# A nanobody interface on a Campylobacterota plasmid stabilization protein

The target is a plasmid stabilization protein from Campylobacterota, or possibly one domain of it. The site consists mainly of β-strands and their adjoining loops.

Target sequence: MNIEKSKDYERTFKRITKRYILTCENIESTIELFKTDSSNQKLQFKKIQCKHDKNRHSIRIPNTQYRILISIDENVAVLQCICDHDEYSMRNKRC

Starting nanobody: QVQLVESGGALVQPGGSLRLSCAASGFTFSLNNMRWYRQAPGKEREWVATIFHRDGVIAYEDSVKGRFTISRDDARNTVYLQMNSLKPEDTAVYYCAKRLSPSSGPNGPLSWGQGTQVTVSS

Co-folded model of the target and the binder:
Amino acid sequence: MNIEKSKDYERTFKRITKRYILTCENIESTIELFKTDSSNQKLQFKKIQCKHDKNRHSIRIPNTQYRILISIDENVAVLQCICDHDEYSMRNKRC
Amino acid sequence: QVQLVESGGALVQPGGSLRLSCAASGFTFSLNNMRWYRQAPGKEREWVATIFHRDGVIAYEDSVKGRFTISRDDARNTVYLQMNSLKPEDTAVYYCAKRLSPSSGPNGPLSWGQGTQVTVSS
Repeated sequence: MNIEKSKDYERTFKRITKRYILTCENIESTIELFKTDSSNQKLQFKKIQCKHDKNRHSIRIPNTQYRILISIDENVAVLQCICDHDEYSMRNKRC
Repeated sequence: QVQLVESGGALVQPGGSLRLSCAASGFTFSLNNMRWYRQAPGKEREWVATIFHRDGVIAYEDSVKGRFTISRDDARNTVYLQMNSLKPEDTAVYYCAKRLSPSSGPNGPLSWGQGTQVTVSS
């Protein structure tokens, strides 16, 4: 699995880590778990129905309310944001 | 009817450059990820690069990173592959492709072009 990061992901990562909401280690270990065991139940990996992004998925950062939105195409996964509940709901509404 | 037409393949010397084009029609180009594959004689078709439609994020196969650049022009329904510092190992038929149906999932079947021959030889 080839992991790529969007500009929105980088912006949300920077905001969340600079505000000490999550550590870099929390986020990066979640991504590593996804790469090695995407079916791990801690991730709650699921597909999201989205008209303009047919391969949108999400994973949960374990033991937090945060999710990472992901668009997957074959062997490439694009990390789209790190989202709390409200931002997650907003980004997936009418997407 | 989906059509993907590659062009720009040629014979070049090692260290040379080529720009491949893929003209697309028959689908909503701006809603589709586009990709390049290549197939060397006697080998399986291998992935080269993908460009995502939503945010323009790009991924490359390791052996072409830093040498190849994928790009897209949604106004012209065209995807490009700029190939620099070409090596004999880059000799292959190059194909552009898209997911046949976006709703079939990330590993669903692909629609293919006819291919364009790139030969790198001294």

All structures and outcomes here are computed, and none has been confirmed by experiment. Residues are numbered sequentially along each chain, without an antibody numbering scheme.

At the centre of the site, the target's acidic Asp73 and Glu74 lie beside its hydrophobic Val76 and Val78. Its N-terminal strand and its loop from His52 to Asn55 form the margins. The starting nanobody meets the acids with Asn33, Arg35, Tyr37, Arg99 and Pro106, and the valines with Trp47, Phe52, Val57 and Ala59. Each variant is made from, and compared with, the best design so far, called the incumbent.

## CDR1 and CDR2 across the site

The first variant has serine in place of Arg54 and tyrosine in place of Ala59, both in CDR2, and is predicted to be a far worse binder. In the incumbent, Arg54 rests against the target's Asp53, near the like charge of its Arg56, while Ala59 fits against target Glu4 and Val76. The variant cannot be placed reliably on the target. Tyrosine may be too large for the alanine's space, but the substitutions cannot be judged separately.

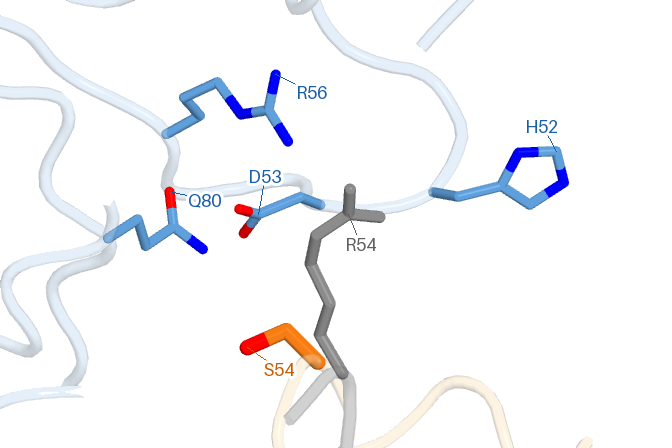
Serine in place of Arg54, laid onto the earlier design's pose, with the old side chain gray, the new one orange and target His52, Asp53, Arg56 and Gln80 blue. In every panel, a dashed line is a polar contact in that particular model; only those that persist from model to model count as bonds in the text.

For phenylalanine in place of Ile58, the predicted change in binding is a large decrease. The isoleucine only grazes the target's Glu4, and the variant has no dependable bound arrangement. So slight a contact does not explain the loss, although the ring might disturb the shape of CDR2.

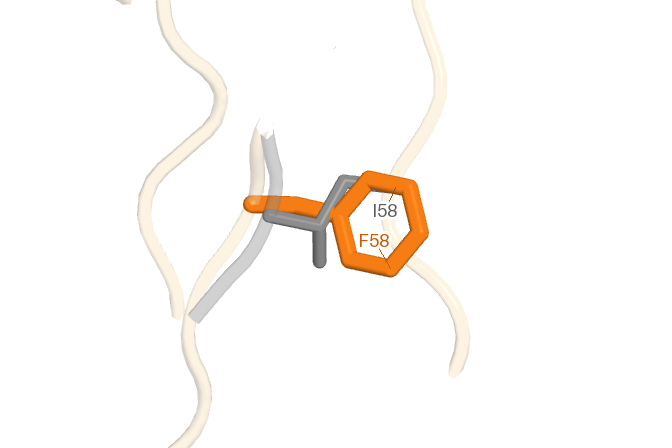
Phenylalanine in place of Ile58, with no target residue near enough to be drawn.

In terms of predicted binding, tyrosine in place of Arg35 is a long step backward from the incumbent. This CDR1 arginine forms a salt bridge with the target's Asp73, and after the substitution the geometry of the complex becomes uncertain. Tyrosine can donate a hydrogen bond but has no positive charge, which suggests that charge matters here.

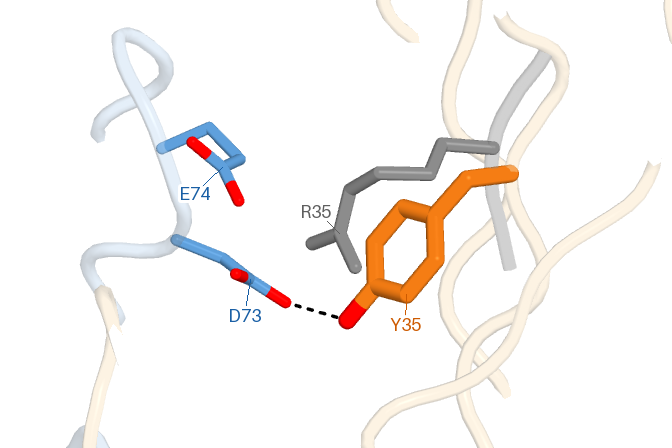
Tyrosine in place of Arg35, beside target Asp73 and Glu74.

Tyrosine in place of Asp55 gives essentially no change in predicted binding. The CDR2 aspartate makes only glancing contact with target Ser6, Val78 and Gln80. The tyrosine hydrogen-bonds to target Asp53, Arg56 and Gln80 and lies against Asp53, Ser71, Val78 and Gln80, while the binder's Arg54 loses its contact with that Asp53. The gains may merely offset this loss and the cost of burying polar groups. The starting design remains the incumbent.

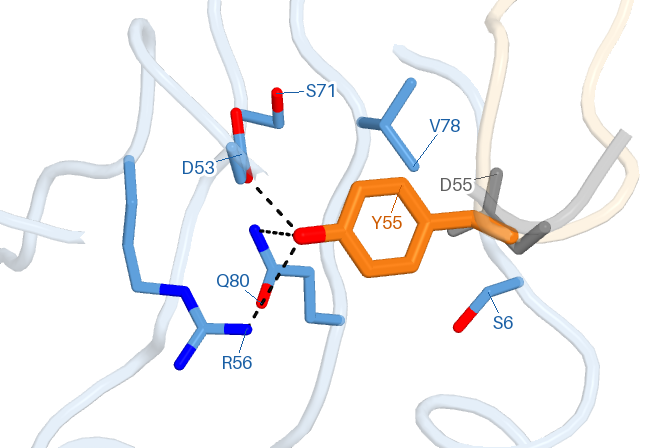
Tyrosine in place of Asp55, among target Ser6, Asp53, Arg56, Ser71, Val78 and Gln80.

## CDR3 and the target's loops

For alanine in place of Gly105, the computed change in binding is a large decrease. The glycine just brushes the target's Asn55, and the variant finds no convincing position on the target. Glycine permits backbone angles that other residues disfavor, so even a methyl group could distort the loop next to the binder's Pro106, whose backbone hydrogen-bonds to that of target Glu74.

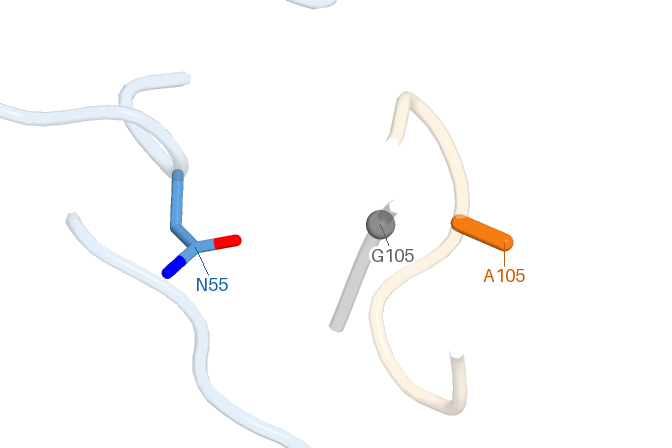
Alanine in place of Gly105, near target Asn55.

In modelled binding, arginine in place of Gly105 falls far behind the incumbent. No trustworthy complex emerges, so nothing can be said to replace the light contact with target Asn55. That a small neutral side chain and a long charged one fare alike points to a need for glycine itself, for either its flexibility or its size.

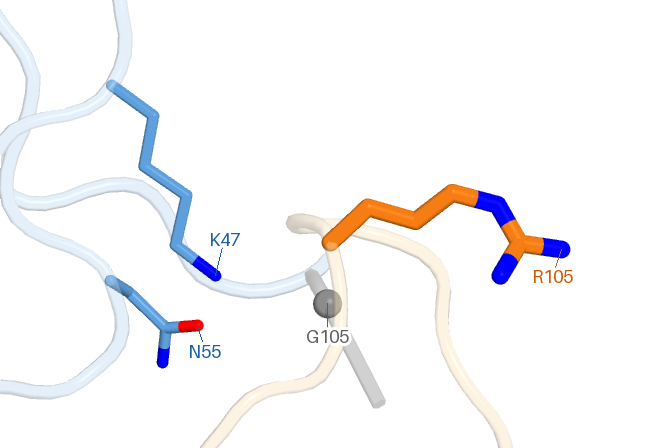
Arginine in place of Gly105, near target Lys47 and Asn55.

Histidine in place of Arg99 is expected to make a far worse binder. The arginine forms a salt bridge with target Asp73, whereas the variant's contacts are too uncertain to read. Histidine is shorter and mostly uncharged at neutral pH, so it probably cannot maintain the pairing. As at position 35, arginine stays.

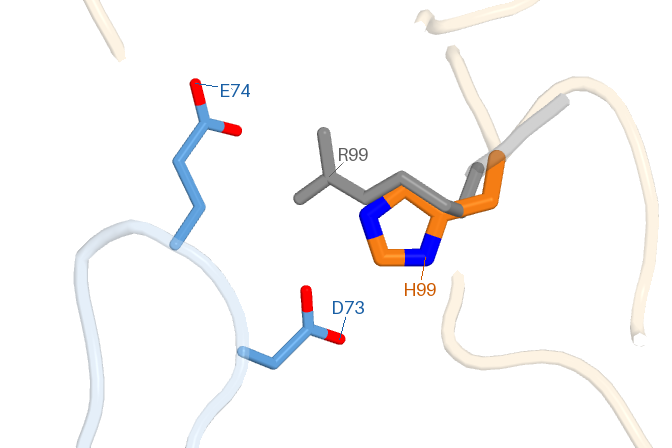
Histidine in place of Arg99, beside target Asp73 and Glu74.

## The margins of the site

For serine in place of Ala59, the predicted change in binding is an increase. Serine keeps the alanine's packing against target Glu4 and Val76 and adds hydrogen bonds to target Asn2 and Glu4. Elsewhere, the backbone of binder Tyr60 bonds to target Asn2 and binder His53 bonds to the backbone of target His52, while binder Arg54 parts from target Asp53. A small hydroxyl group appears to satisfy the polar strand without crowding it. This variant becomes the incumbent.

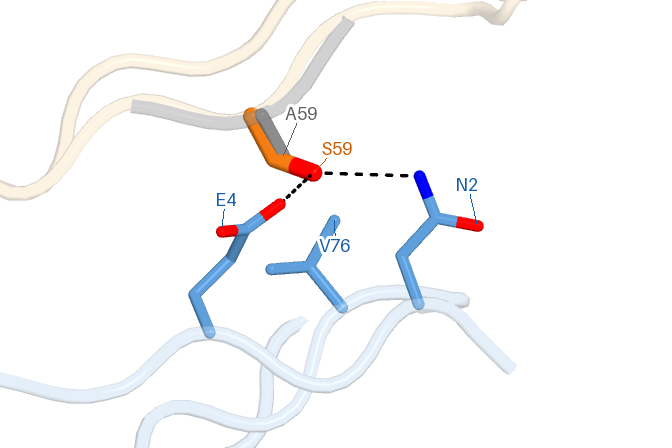
Serine in place of Ala59, against target Asn2, Glu4 and Val76.

In terms of computed binding, tryptophan in place of Pro102 is a step backward. The CDR3 proline leans on the target's Lys54, and tryptophan keeps that contact while also reaching target Asn55. The contacts therefore do not account for the decline; the loop may depend on the constraint that proline places on its backbone.

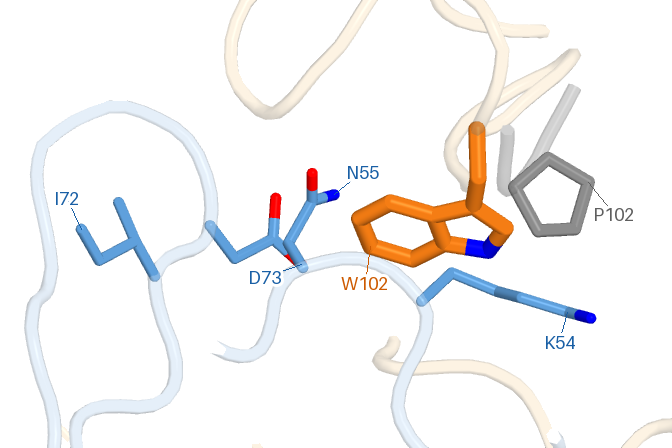
Tryptophan in place of Pro102, with target Lys54, Asn55, Ile72 and Asp73.

## The valine surface and its acidic border

Leucine in place of Phe52 yields a far worse predicted binder. The CDR2 ring spreads across target Ser71, Asp73, Val76 and Val78, and with leucine the nanobody has no well-defined placement. Hydrophobicity alone seems insufficient, perhaps because a branched side chain cannot cover the strands as a flat ring does.

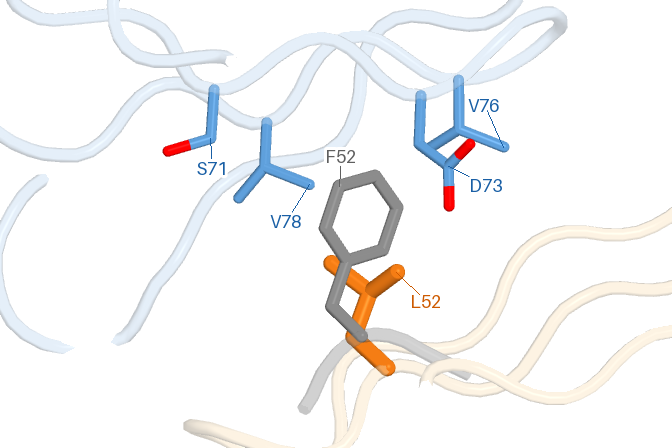
Leucine in place of Phe52, over target Ser71, Asp73, Val76 and Val78.

For threonine in place of Phe52, the modelled change in binding is a large decrease. The ring's broad contact again gives way to an uncertain complex. Threonine is smaller and more polar than leucine, and would presumably leave still more of the target's valines uncovered.

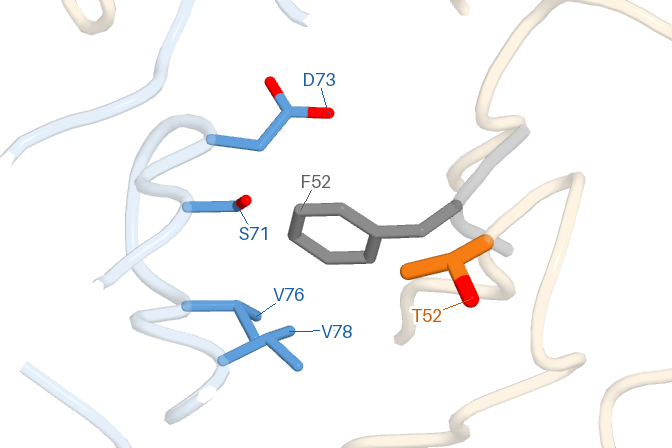
Threonine in place of Phe52, over target Ser71, Asp73, Val76 and Val78.

In predicted binding, glutamate in place of Asn107 loses ground to the incumbent. Both side chains at this CDR3 position only skim the target's Glu74, so no lost contact explains the result. Repulsion is a plausible cause, since the substitution brings a negative charge close to an acidic patch.

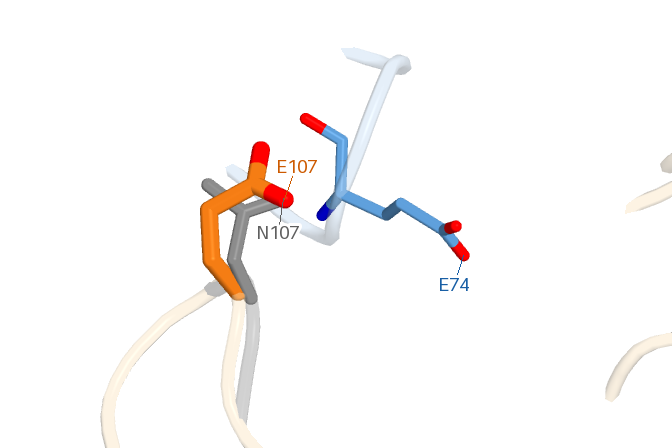
Glutamate in place of Asn107, near target Glu74.

## Along CDR2

Phenylalanine in place of Arg54, together with glycine in place of Asp55, is predicted to give a worse binder. In the current incumbent, Arg54 hydrogen-bonds to the backbone of target His52, despite lying near target Arg56, and Asp55 bonds to target Gln80. The new ring instead touches target Ser71, and the glycine has no lasting partner. Binder Phe52 loses its own contact with Ser71, although binder Arg99 gains a salt bridge with target Glu74. Lost polar bonds or a looser loop could be responsible, and neither substitution is isolated.

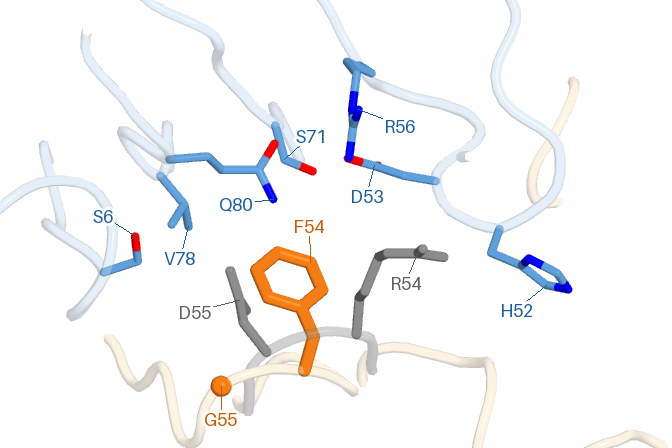
Phenylalanine in place of Arg54 and glycine in place of Asp55, with target residues including His52, Arg56, Ser71 and Gln80.

For tyrosine in place of both Phe52 and Ser59, the expected change in binding is a large decrease. The incumbent uses Phe52 to cover the target's valines and Ser59 to bond with its Asn2 and Glu4; the variant docks in no credible way. Both variants carrying Tyr59 fare badly, consistent with crowding, but each has another substitution, and the added hydroxyl at position 52 may also be costly.

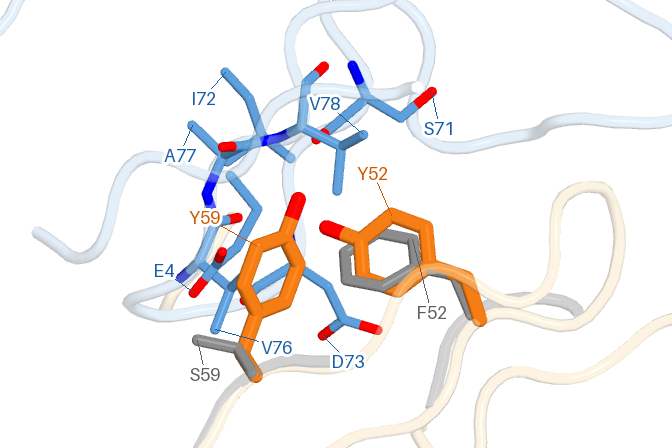
Tyrosine in place of Phe52 and Ser59, laid onto the earlier design's pose, with target residues including Glu4, Asp73, Val76 and Val78.

In terms of modelled binding, arginine in place of Phe52 with threonine in place of Ser59 is a major setback. The same packing and hydrogen bonds are at stake, and no reliable structure shows what replaces them. Arginine would put a charge over the target's valines, while threonine retains a hydroxyl but adds a methyl group. The earlier single substitutions make loss of the phenylalanine a sufficient explanation, leaving threonine's effect unknown.

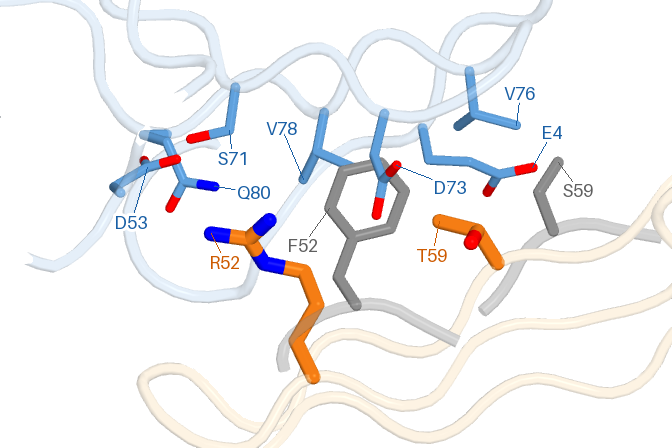
Arginine in place of Phe52 and threonine in place of Ser59, with target residues including Glu4, Asp73, Val76 and Val78.

## The flanks of CDR2 and the middle of CDR3

Lysine in place of Ile58, with glycine in place of Ser103, makes a better predicted binder. Lys58, like the isoleucine, hardly reaches target Glu4. Ser103 lies at the limit of contact with target Lys47 and Lys54, whereas Gly103 forms a backbone hydrogen bond to that Lys47. Binder His53 loses its bond to the backbone of target His52. Glycine may let CDR3 settle closer, and lysine may complement the nearby acid, but their contributions are not separated. Both pass into the new incumbent.

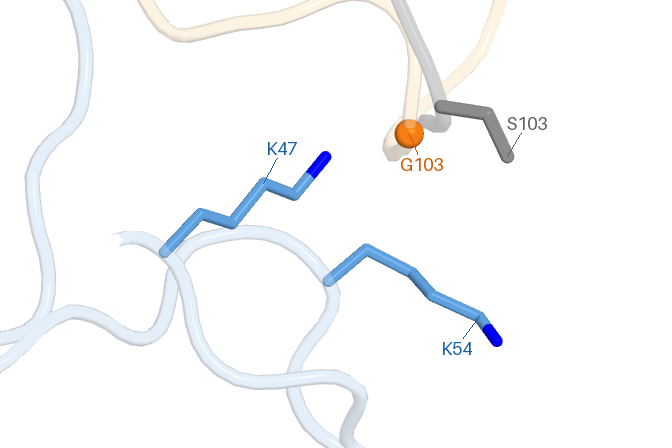
Glycine in place of Ser103, near target Lys47 and Lys54.

For phenylalanine in place of Thr50, the computed change in binding is an increase. The CDR2 threonine has no persistent contact with the target, while the ring reaches its Asp73, Val76 and Val78. Binder Phe52 gives up Asp73 and Val76, so the rings now share this surface. Binder Arg35 gains a hydrogen bond to the backbone of target Asp73 and packing against Glu74, binder Leu31 regains contact with target His52, and binder Asp55 loses its bond to target Gln80. The ring probably fills space that threonine leaves empty, and it is carried forward.

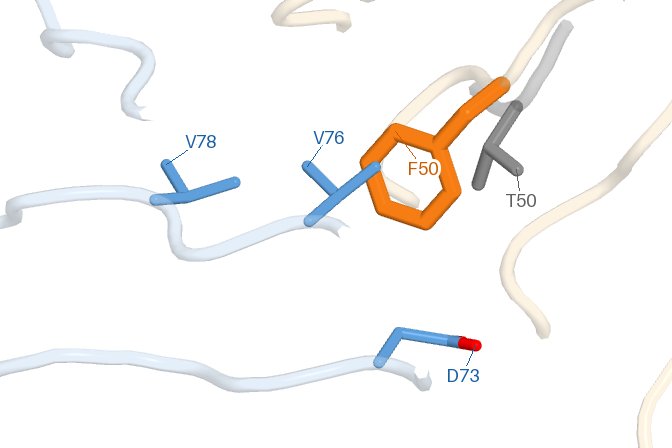
Phenylalanine in place of Thr50, against target Asp73, Val76 and Val78.

In terms of predicted binding, threonine in place of Phe50 with serine in place of Gly103 is a step backward from the incumbent. Position 50 loses its packing, and binder Phe52 returns to target Asp73 and Val76. Binder Arg35 loses hydrogen bonds to target Asn75 and the Asp73 backbone, and binder His53 leaves target Asp53. Position 103 is marginal either way: in this incumbent the glycine only grazes target Lys54, without the earlier bond to Lys47, and serine grazes both. The contacts thus implicate position 50, though the paired reversal cannot prove it.

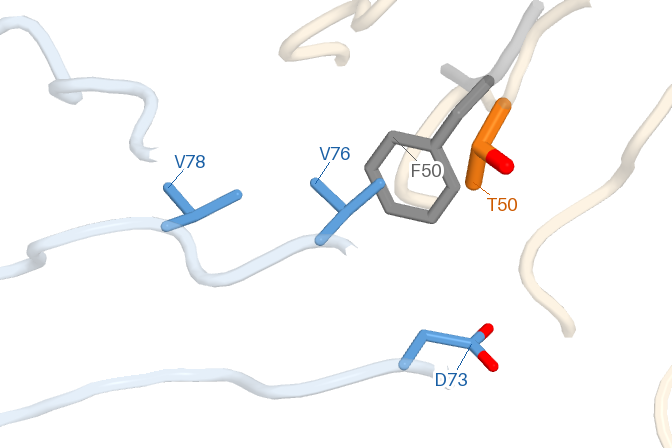
Threonine in place of Phe50, with target Asp73, Val76 and Val78.

## The interface as a whole

The best design has phenylalanine in place of Thr50, lysine in place of Ile58, serine in place of Ala59 and glycine in place of Ser103. Its interface is modelled with confidence, and it is predicted to bind far better than the starting nanobody.

Final sequence: QVQLVESGGALVQPGGSLRLSCAASGFTFSLNNMRWYRQAPGKEREWVAFIFHRDGVKSYEDSVKGRFTISRDDARNTVYLQMNSLKPEDTAVYYCAKRLSPGSGPNGPLSWGQGTQVTVSS

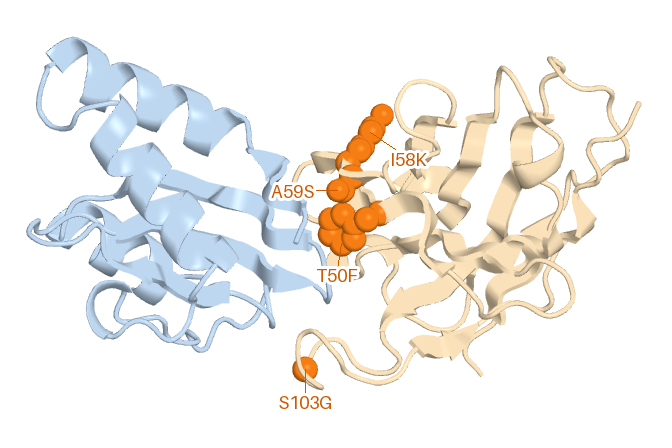
The whole final complex, with the target pale blue, the binder pale orange and the side chains that differ from the start as orange spheres.

The predictions favor a binder that pairs positive charge with aromatic packing. Arginines at binder positions 35 and 99 form salt bridges with the target's Asp73 and Glu74, supported by hydrogen bonds from binder Asn33, Tyr37 and the Pro106 backbone. Phenylalanines at 50 and 52 cover the surface around the target's Val76 and Val78, and a small polar serine at 59 suits its Asn2 and Glu4. In CDR3, Pro102 and Gly105 are preferred, probably for loop shape, while the binder's Lys58 and Gly103 are supported only as a pair.

The same predictions argue against removing the charge at binder positions 35 or 99, replacing the ring at 52, adding a side chain at 105, or placing phenylalanine at 58 or glutamate at 107. Less certainly, they disfavor bulk at 59. Large aromatics at positions 55 and 102 add contacts without predicted benefit, so added bulk is best directed at unfilled space over the target's valines.